Tuning a nanobody against an Aphanomyces astaci ricin B lectin domain

The target was a ricin B lectin domain-containing protein from Aphanomyces astaci, of which the sequence used may represent one domain. All structures and binding effects described here were predicted by computation, and none was measured.

Target sequence: MKRRQWFYDPVIQSIKSKSSRLCLDAPEHKHGGSVVLANCDPNNVNQKWVLNDFTGQIHHATHFGFSLGAPDDVDGLVRLLWSDKNNVNQHWNIKPVKANA

Starting nanobody: QVQLQESGGGLVQAGGSLRLSCAASGNIFRILIMGWYRQAPGKEREFVASITEGGNTVYADSVKGRFTISRDNAKNTVYLQMNSLKPEDTAVYYCAVLAQTEYDPYGAKAYWGQGTQVTVSS

Computed backbone of the complex, before any changes:
Amino acid sequence: MKRRQWFYDPVIQSIKSKSSRLCLDAPEHKHGGSVVLANCDPNNVNQKWVLNDFTGQIHHATHFGFSLGAPDDVDGLVRLLWSDKNNVNQHWNIKPVKANA
Amino acid sequence: QVQLQESGGGLVQAGGSLRLSCAASGNIFRILIMGWYRQAPGKEREFVASITEGGNTVYADSVKGRFTISRDNAKNTVYLQMNSLKPEDTAVYYCAVLAQTEYDPYGAKAYWGQGTQVTVSS
């Protein structure tokens, strides 16, 4: 299992990879749609996310009804999944970021 | 458990303005995000704008500078002010929310309105 370190910016709603400094980007509004790392663009609607601290889900902010998931841990790929709070493949260990304002 | 009611659609000439409203009602614990989508005949539904509980907004490129989304958290109501309307803005506009209910306050679910027609004539 690969370790992933991501930073969430609640103002621009982006999730940035610590290592690559690229942003999570979901170009497709569908179940099983790819999630890629792309150049961060605060105007790109595909790079907007909302965290649900209660369930550990990461909801897409413009593709309503879909959440970030890892349905296949073997190759480390992430995808949009139909939001289902009972699907463990879309539960993330979300740490409070230093976004104390 | 959550019902959405859109209003404010209609017929307007190009260059005109309309204001859409959408009120959410029912067993609502919290609305994380509210938004608008549209669907023109023969096309897929597309994102227009969204606004978070804290007031952060996102707009599709095609509407930036012309449309303004706002929300009244006390009334669970979202608004879309549409200015400088063009014939290509003609569509059914749908309200959507990502909401938690008092029955399931930990799980967020998407809810959709039935839509309101906006027609922009040239």

Residues are numbered sequentially along each chain, without an antibody numbering scheme.

The starting design met the target with both its framework and its complementarity-determining regions (CDRs). Binder residues I33 in CDR1, Y37 in the framework, S50 in CDR2, and A96 and A110 in CDR3 gathered around F64, an aromatic residue in a target loop. Y37 also hydrogen-bonded to the target backbone at T62 and F64. Nearby, binder F47 and V58 rested against target V45 and T62, with V58 also reaching target K48.

Binder N56 formed a hydrogen bond with the backbone of target P10, and binder K64 formed one with target N43. Along CDR3, L98 lay against target H59, Y106 met target F54, and D104 made a salt bridge with target K85. This design was the first lead, and each new design was built on the current lead and compared with it.

Design 1. The CDR3 mutation L98→E was favored by the calculation. Leucine had only rested against target H59. Glutamate kept that contact and added hydrogen bonds to target H59, S83 and the backbone of G65, while binder R30 and Q100 gained hydrogen bonds to target N52. A carboxylate can accept hydrogen bonds where a hydrocarbon cannot, which probably made it a better match for this polar patch. E98 was carried forward.

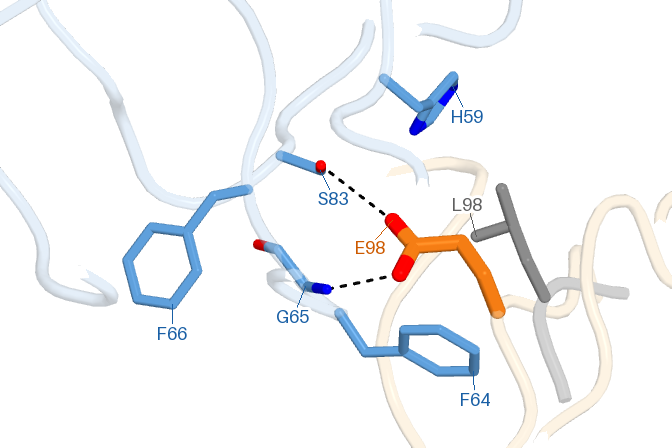
Binder L98→E is shown near target H59, G65 and S83, with the old side chain in gray, the new one in orange and target residues in blue. The close-ups each come from a single predicted structure, whose polar contacts are dashed; some don't hold up in repeat predictions, and the text doesn't count them.

Design 2. With S50→Y in CDR2 and Q100→S in CDR3, the design came out far behind in the prediction. Binder S50 had touched target F64 and hydrogen-bonded to the backbone of target A61, and Q100 had bonded to target N52. The variant could not be placed reliably, so its contacts were unknown. Tyrosine may have been too large for the space beside F64, although either mutation could have contributed. Both were discarded.

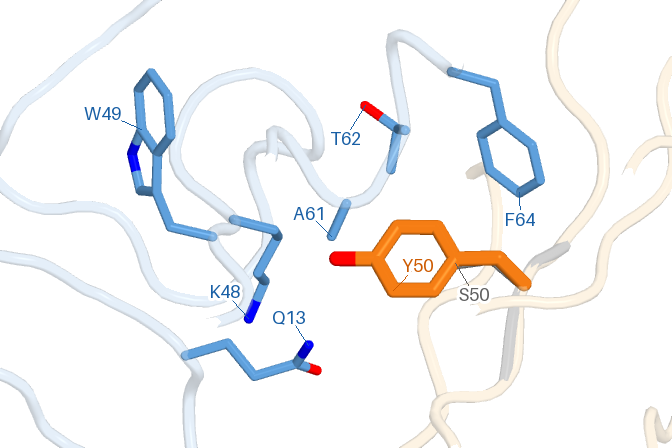
Binder S50→Y is shown near target A61, T62 and F64, with the variant laid onto the earlier design's pose.

Design 3. The modelled interface improved with I33→L in CDR1 and N56→S in CDR2. Isoleucine had contacted target V50 and F64, whereas leucine sat against target A61 and F64. Serine gave up asparagine's bond to the backbone of target P10 and only grazed target Q13. Binder L32 and Q100 also lost contacts with target N52. Leucine's different branching may have fitted better beside F64, but the mutations were not tested separately. Both entered the current lead.

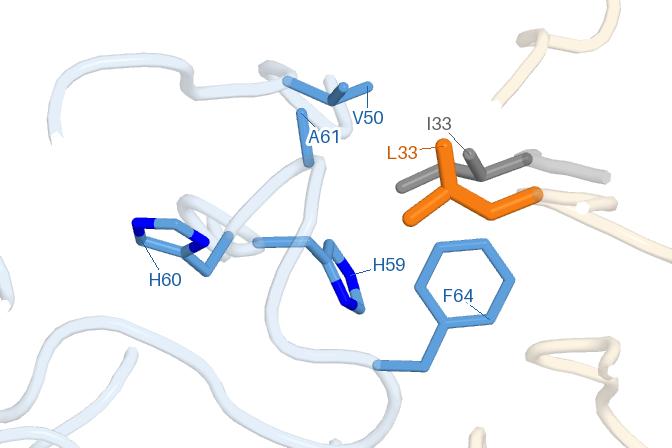
Binder I33→L is shown with target V50, A61 and F64.

Design 4. Combining L33→P in CDR1 with D104→T in CDR3 was strongly disfavored by the calculation. L33 had lain against target A61 and F64, while D104 by now only brushed target K85. No dependable arrangement of the complex emerged. Proline restricts the backbone and lacks an amide hydrogen, so distortion at position 33 was a plausible cause, though an effect of threonine could not be excluded. The current lead stood.

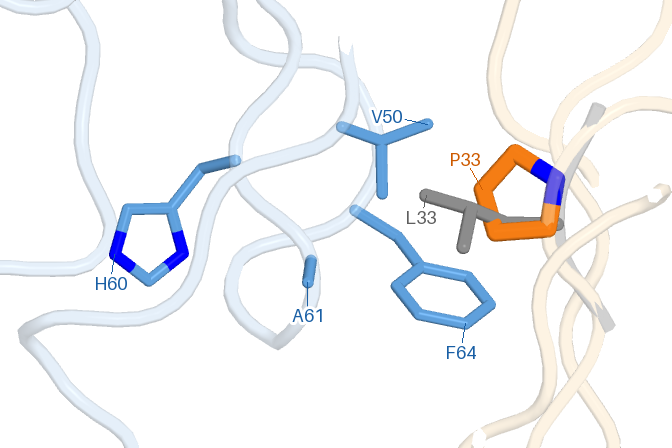
Binder L33→P is shown near target V50, A61 and F64, with the variant superimposed on the earlier design's pose.

Design 5. The neighboring CDR3 mutations G107→D and A108→T came out ahead in the prediction. Glycine had scarcely reached target K85, and aspartate now settled against it. Alanine had lightly touched target H59 and S83, whereas threonine rested on H59 and hydrogen-bonded to target N52. Binder S56 gained contacts with target P10 and Q13, and E98 met target F64 while losing its bond to S83. The larger polar side chains appeared to close gaps left by the small ones, and they were retained as a pair.

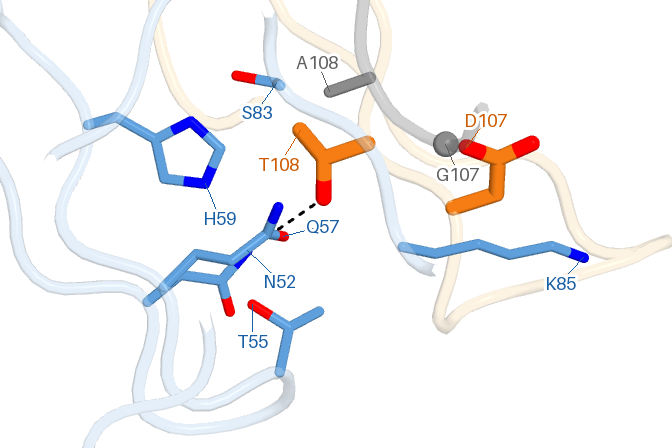
Binder G107→D and A108→T are shown with target N52, H59, S83 and K85.

Design 6. E53→N in CDR2 together with P105→D in CDR3 left the prediction about level. Binder position 53 had no persistent target contact before or after. Proline had leaned on target F54, and aspartate instead formed a salt bridge with target K85. Binder D107 gained a bond to the K85 backbone but approached the negatively charged target D84, and binder W112 met target H29. Meanwhile, binder F29 left target F54, and S56 left target P10 and Q13. Gains and losses seemed to cancel, and the pair was not adopted.

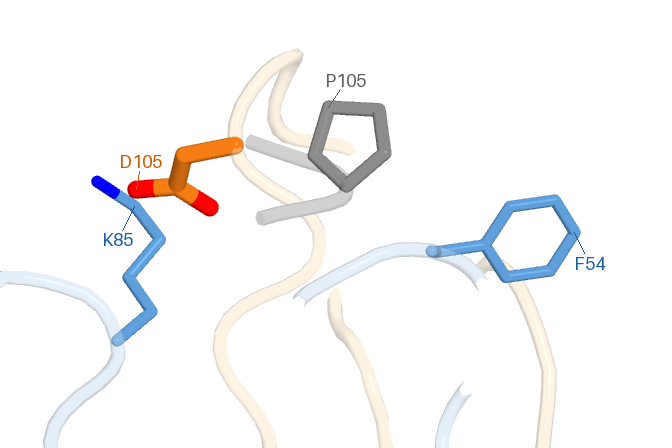
Binder P105→D is shown with target F54 and K85.

Design 7. With R30→K and G35→P, both in CDR1, the modelled interface deteriorated sharply. R30 had hydrogen-bonded to target N52, and G35 had just reached target F64. The variant's placement was too uncertain for contacts to be read. Proline may have disrupted the backbone close to F64, and lysine may have failed to reproduce arginine's bond, but these possibilities could not be separated. Neither mutation was kept.

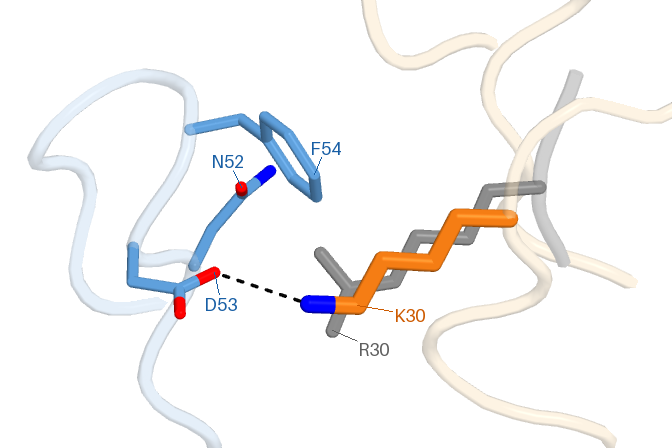
Binder R30→K is shown with target N52, D53 and F54.

Design 8. The calculation heavily disfavored S50→G in CDR2 combined with D107→K in CDR3. S50 had engaged target F64 and the A61 backbone, and D107 had rested against target K85. Again there was no trustworthy pose. Glycine removed the serine side chain, while lysine put a positive charge where K85 might repel it, and either could have been costly. The current lead kept S50 and D107.

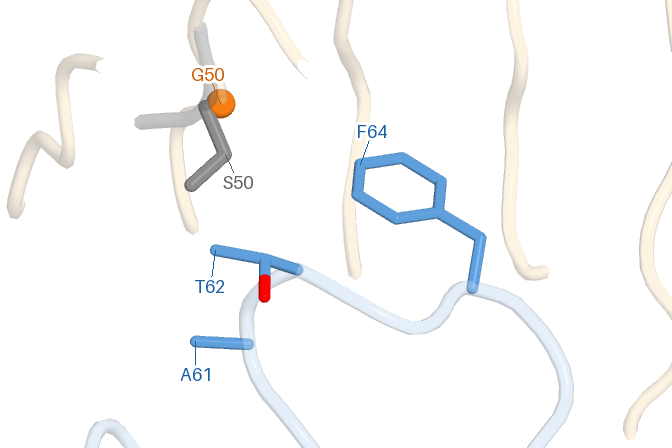
Binder S50→G is shown with target A61, T62 and F64.

Design 9. On its own, P105→D came out roughly even with the current lead in the prediction. As in design 6, it exchanged contact with target F54 for a salt bridge to target K85. Binder D107 again bonded to the K85 backbone while approaching target D84, and binder F29 and S56 lost the same contacts as before. A new salt bridge thus brought no net predicted benefit, perhaps because of what was surrendered alongside it. The current lead was unchanged.

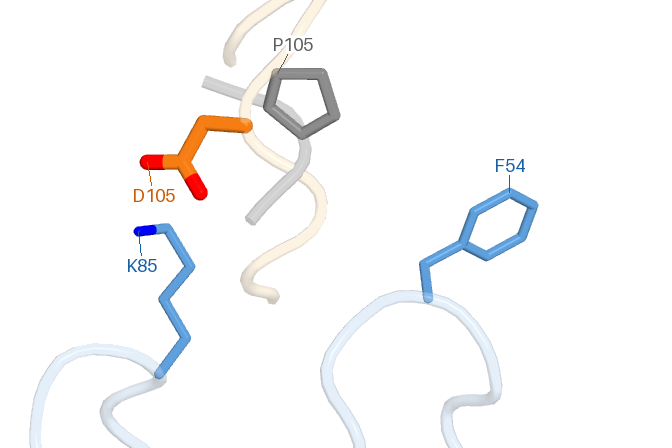
The CDR3 mutation P105→D is shown beside target F54 and K85.

Design 10. The CDR3 pair E98→T and T108→L fell far behind in the prediction. Threonine at 98 still touched target F64 but lacked glutamate's hydrogen bonds to target H59 and the G65 backbone. Leucine at 108 stayed against H59 but could not bond to target N52. Binder A110 gained contact with F64, while binder S56 and P105 lost their target contacts. Both mutated positions kept some packing and lost hydrogen bonds, suggesting that packing alone served this patch poorly. The pair was dropped.

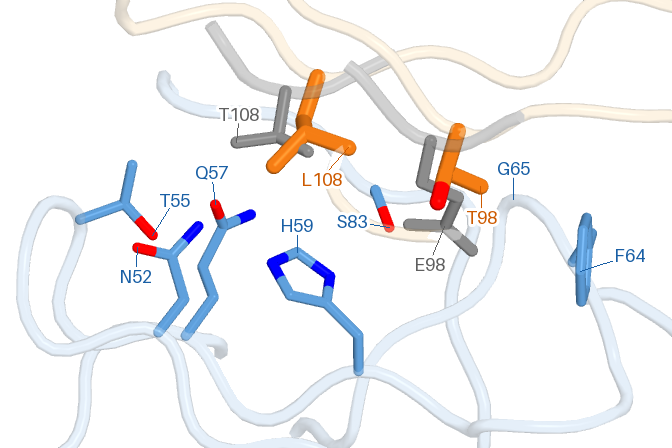
Binder E98→T and T108→L are shown with target N52, H59, F64 and G65.

Design 11. The single CDR2 mutation E53→N made no appreciable difference to the calculation. Neither side chain held a lasting contact with the target, although binder S56 lost its bond to the backbone of target P10. In agreement with design 6, the charge at binder position 53 seemed to matter little. E53 remained.

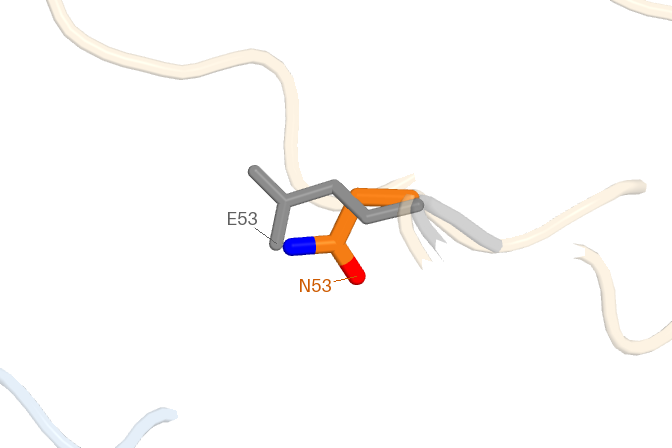
Binder E53→N is shown with no target residue close enough to be drawn.

Design 12. Pairing G54→S in CDR2 with P105→D in CDR3 improved the modelled interface. D105 again traded target F54 for the K85 salt bridge, and the changes at binder F29, S56, D107 and W112 repeated those of design 6. Because P105→D alone had been neutral, the comparison pointed to G54→S, at least in this combination. Yet binder position 54 made no sustained target contact as glycine or serine, so the contacts did not explain the gain. Serine might have restrained a flexible loop. Both mutations were carried forward.

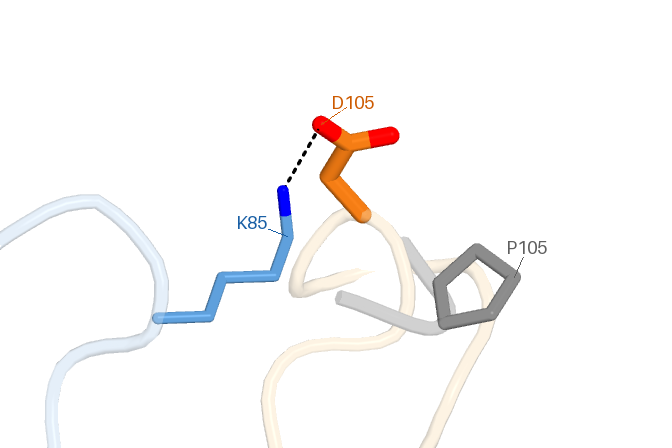
Binder P105→D is shown with target K85, with the old binder laid onto the new pose.

Design 13. D107→S and K109→R, both in CDR3, were disfavored by the calculation. D107 had rested against target D84 and K85 and bonded to the K85 backbone, whereas serine only skimmed them. K109 had grazed target S83, and arginine found no regular partner. Binder D105 gained a backbone hydrogen bond with K85. Aspartate's contacts may have been worth more than relief from its like-charge pairing with D84, though the arginine could also have contributed. The current lead was retained.

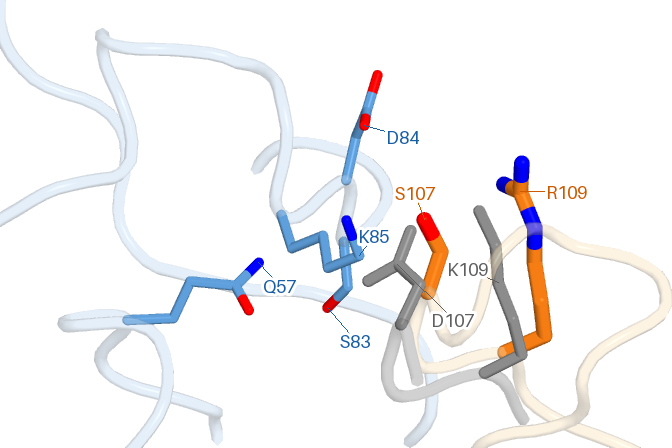
Binder D107→S and K109→R are shown with target S83, D84 and K85.

Design 14. Restoring two starting residues through E98→L and D105→P put the design behind in the prediction. Leucine lay against target H59 without glutamate's hydrogen bonds to H59 and G65 or its contact with F64. Proline returned to target F54 at the cost of the K85 salt bridge. Binder F29 and S56 recovered contacts, L32 shifted from target H59 to N52, and Y37 left target H29. Designs 1 and 9 suggested that losing E98 was the greater cost. Neither reversal was kept.

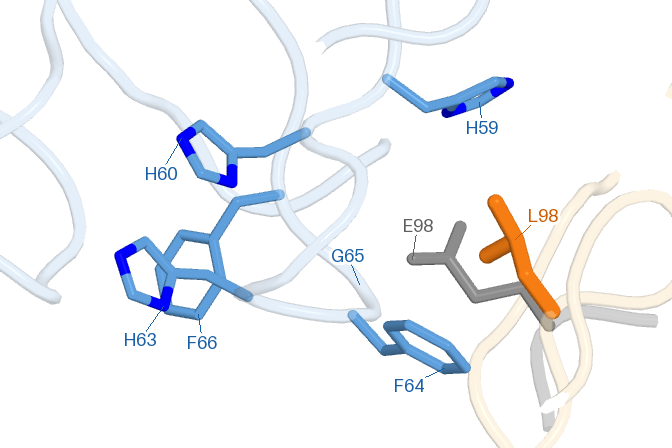
Binder E98→L is shown with target H59, F64 and G65.

Design 15. R30→W in CDR1 with A96→L in CDR3 made the modelled interface deteriorate. Arginine had by now only brushed target N52 and F54, and tryptophan settled against N52. Position 96 touched target F64 as either alanine or leucine. Binder Y37 and Y106 gained hydrogen bonds with target H29 and N52, respectively, but Y37 lost both its packing and its backbone bond with F64. The bulkier leucine may have crowded Y37 away, although it was not tested alone. Both mutations were set aside.

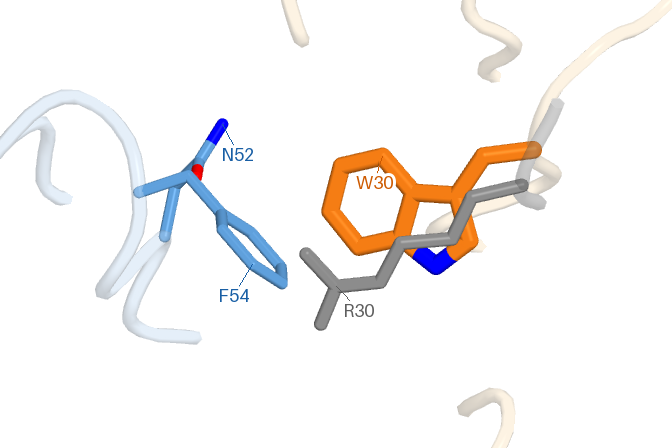
Binder R30→W is shown with target N52 and F54.

Design 16. The lone CDR1 mutation L32→V came out far behind in the prediction. Leucine had spanned target V50 and H59, whereas the shorter valine hardly reached V50. Binder D105 also lost its salt bridge to target K85, and D107 lost its bond to the K85 backbone, although Y106 gained a backbone bond with target N52. Leucine's reach probably helped seat CDR3 as well as CDR1, which would explain the large cost of so conservative a mutation. L32 stayed.

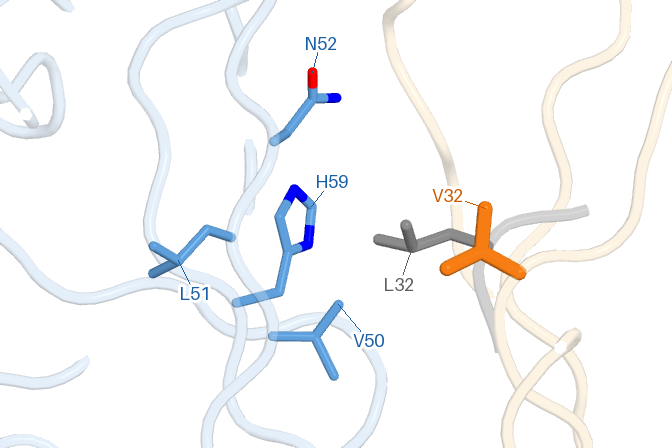
Binder L32→V is shown with target V50, N52 and H59.

The best design overall was design 12, which carried I33→L, G54→S, N56→S, L98→E, P105→D, G107→D and A108→T. It came out far ahead of the starting nanobody in the prediction, and its interface was modelled with confidence.

Final nanobody: QVQLQESGGGLVQAGGSLRLSCAASGNIFRILLMGWYRQAPGKEREFVASITESGSTVYADSVKGRFTISRDNAKNTVYLQMNSLKPEDTAVYYCAVEAQTEYDDYDTKAYWGQGTQVTVSS

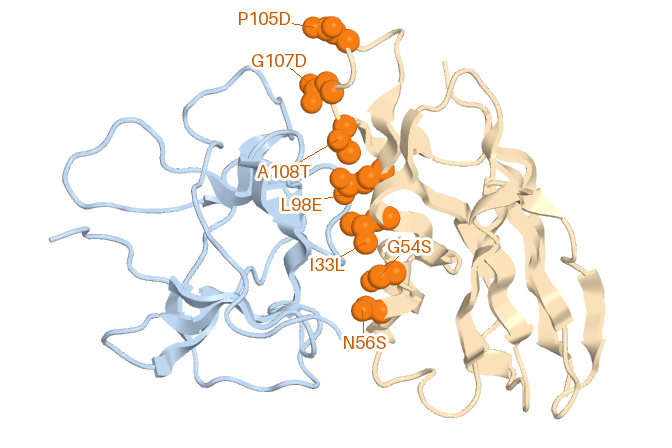
The whole final complex is shown with the target in pale blue, the binder in pale orange and the side chains that differ from the start as orange spheres.

Against this target, the predictions favored a close fit around target F64, supplied by binder L33, Y37 and the small side chains of S50 and A96. Beside it, they favored leucine over valine at binder position 32, where it reached target V50 and H59. Binder F47, V58 and K64 kept their starting contacts, but alternatives there and at Y37 were not explored.

Around that core, the predictions favored polar CDR3 residues: glutamate at 98 for target H59 and the G65 backbone and, as a pair, aspartate at 107 for target K85 and threonine at 108 for target N52. Aspartate at 105 came out ahead only alongside serine at binder position 54. The calculation disfavored designs with proline at binder position 33 or 35, tyrosine or glycine at 50, added bulk at 30 and 96, lost hydrogen bonds at 98 and 108, or replacement of D107. Most of these warnings came from paired mutations, so they applied more firmly to the combinations than to any one residue.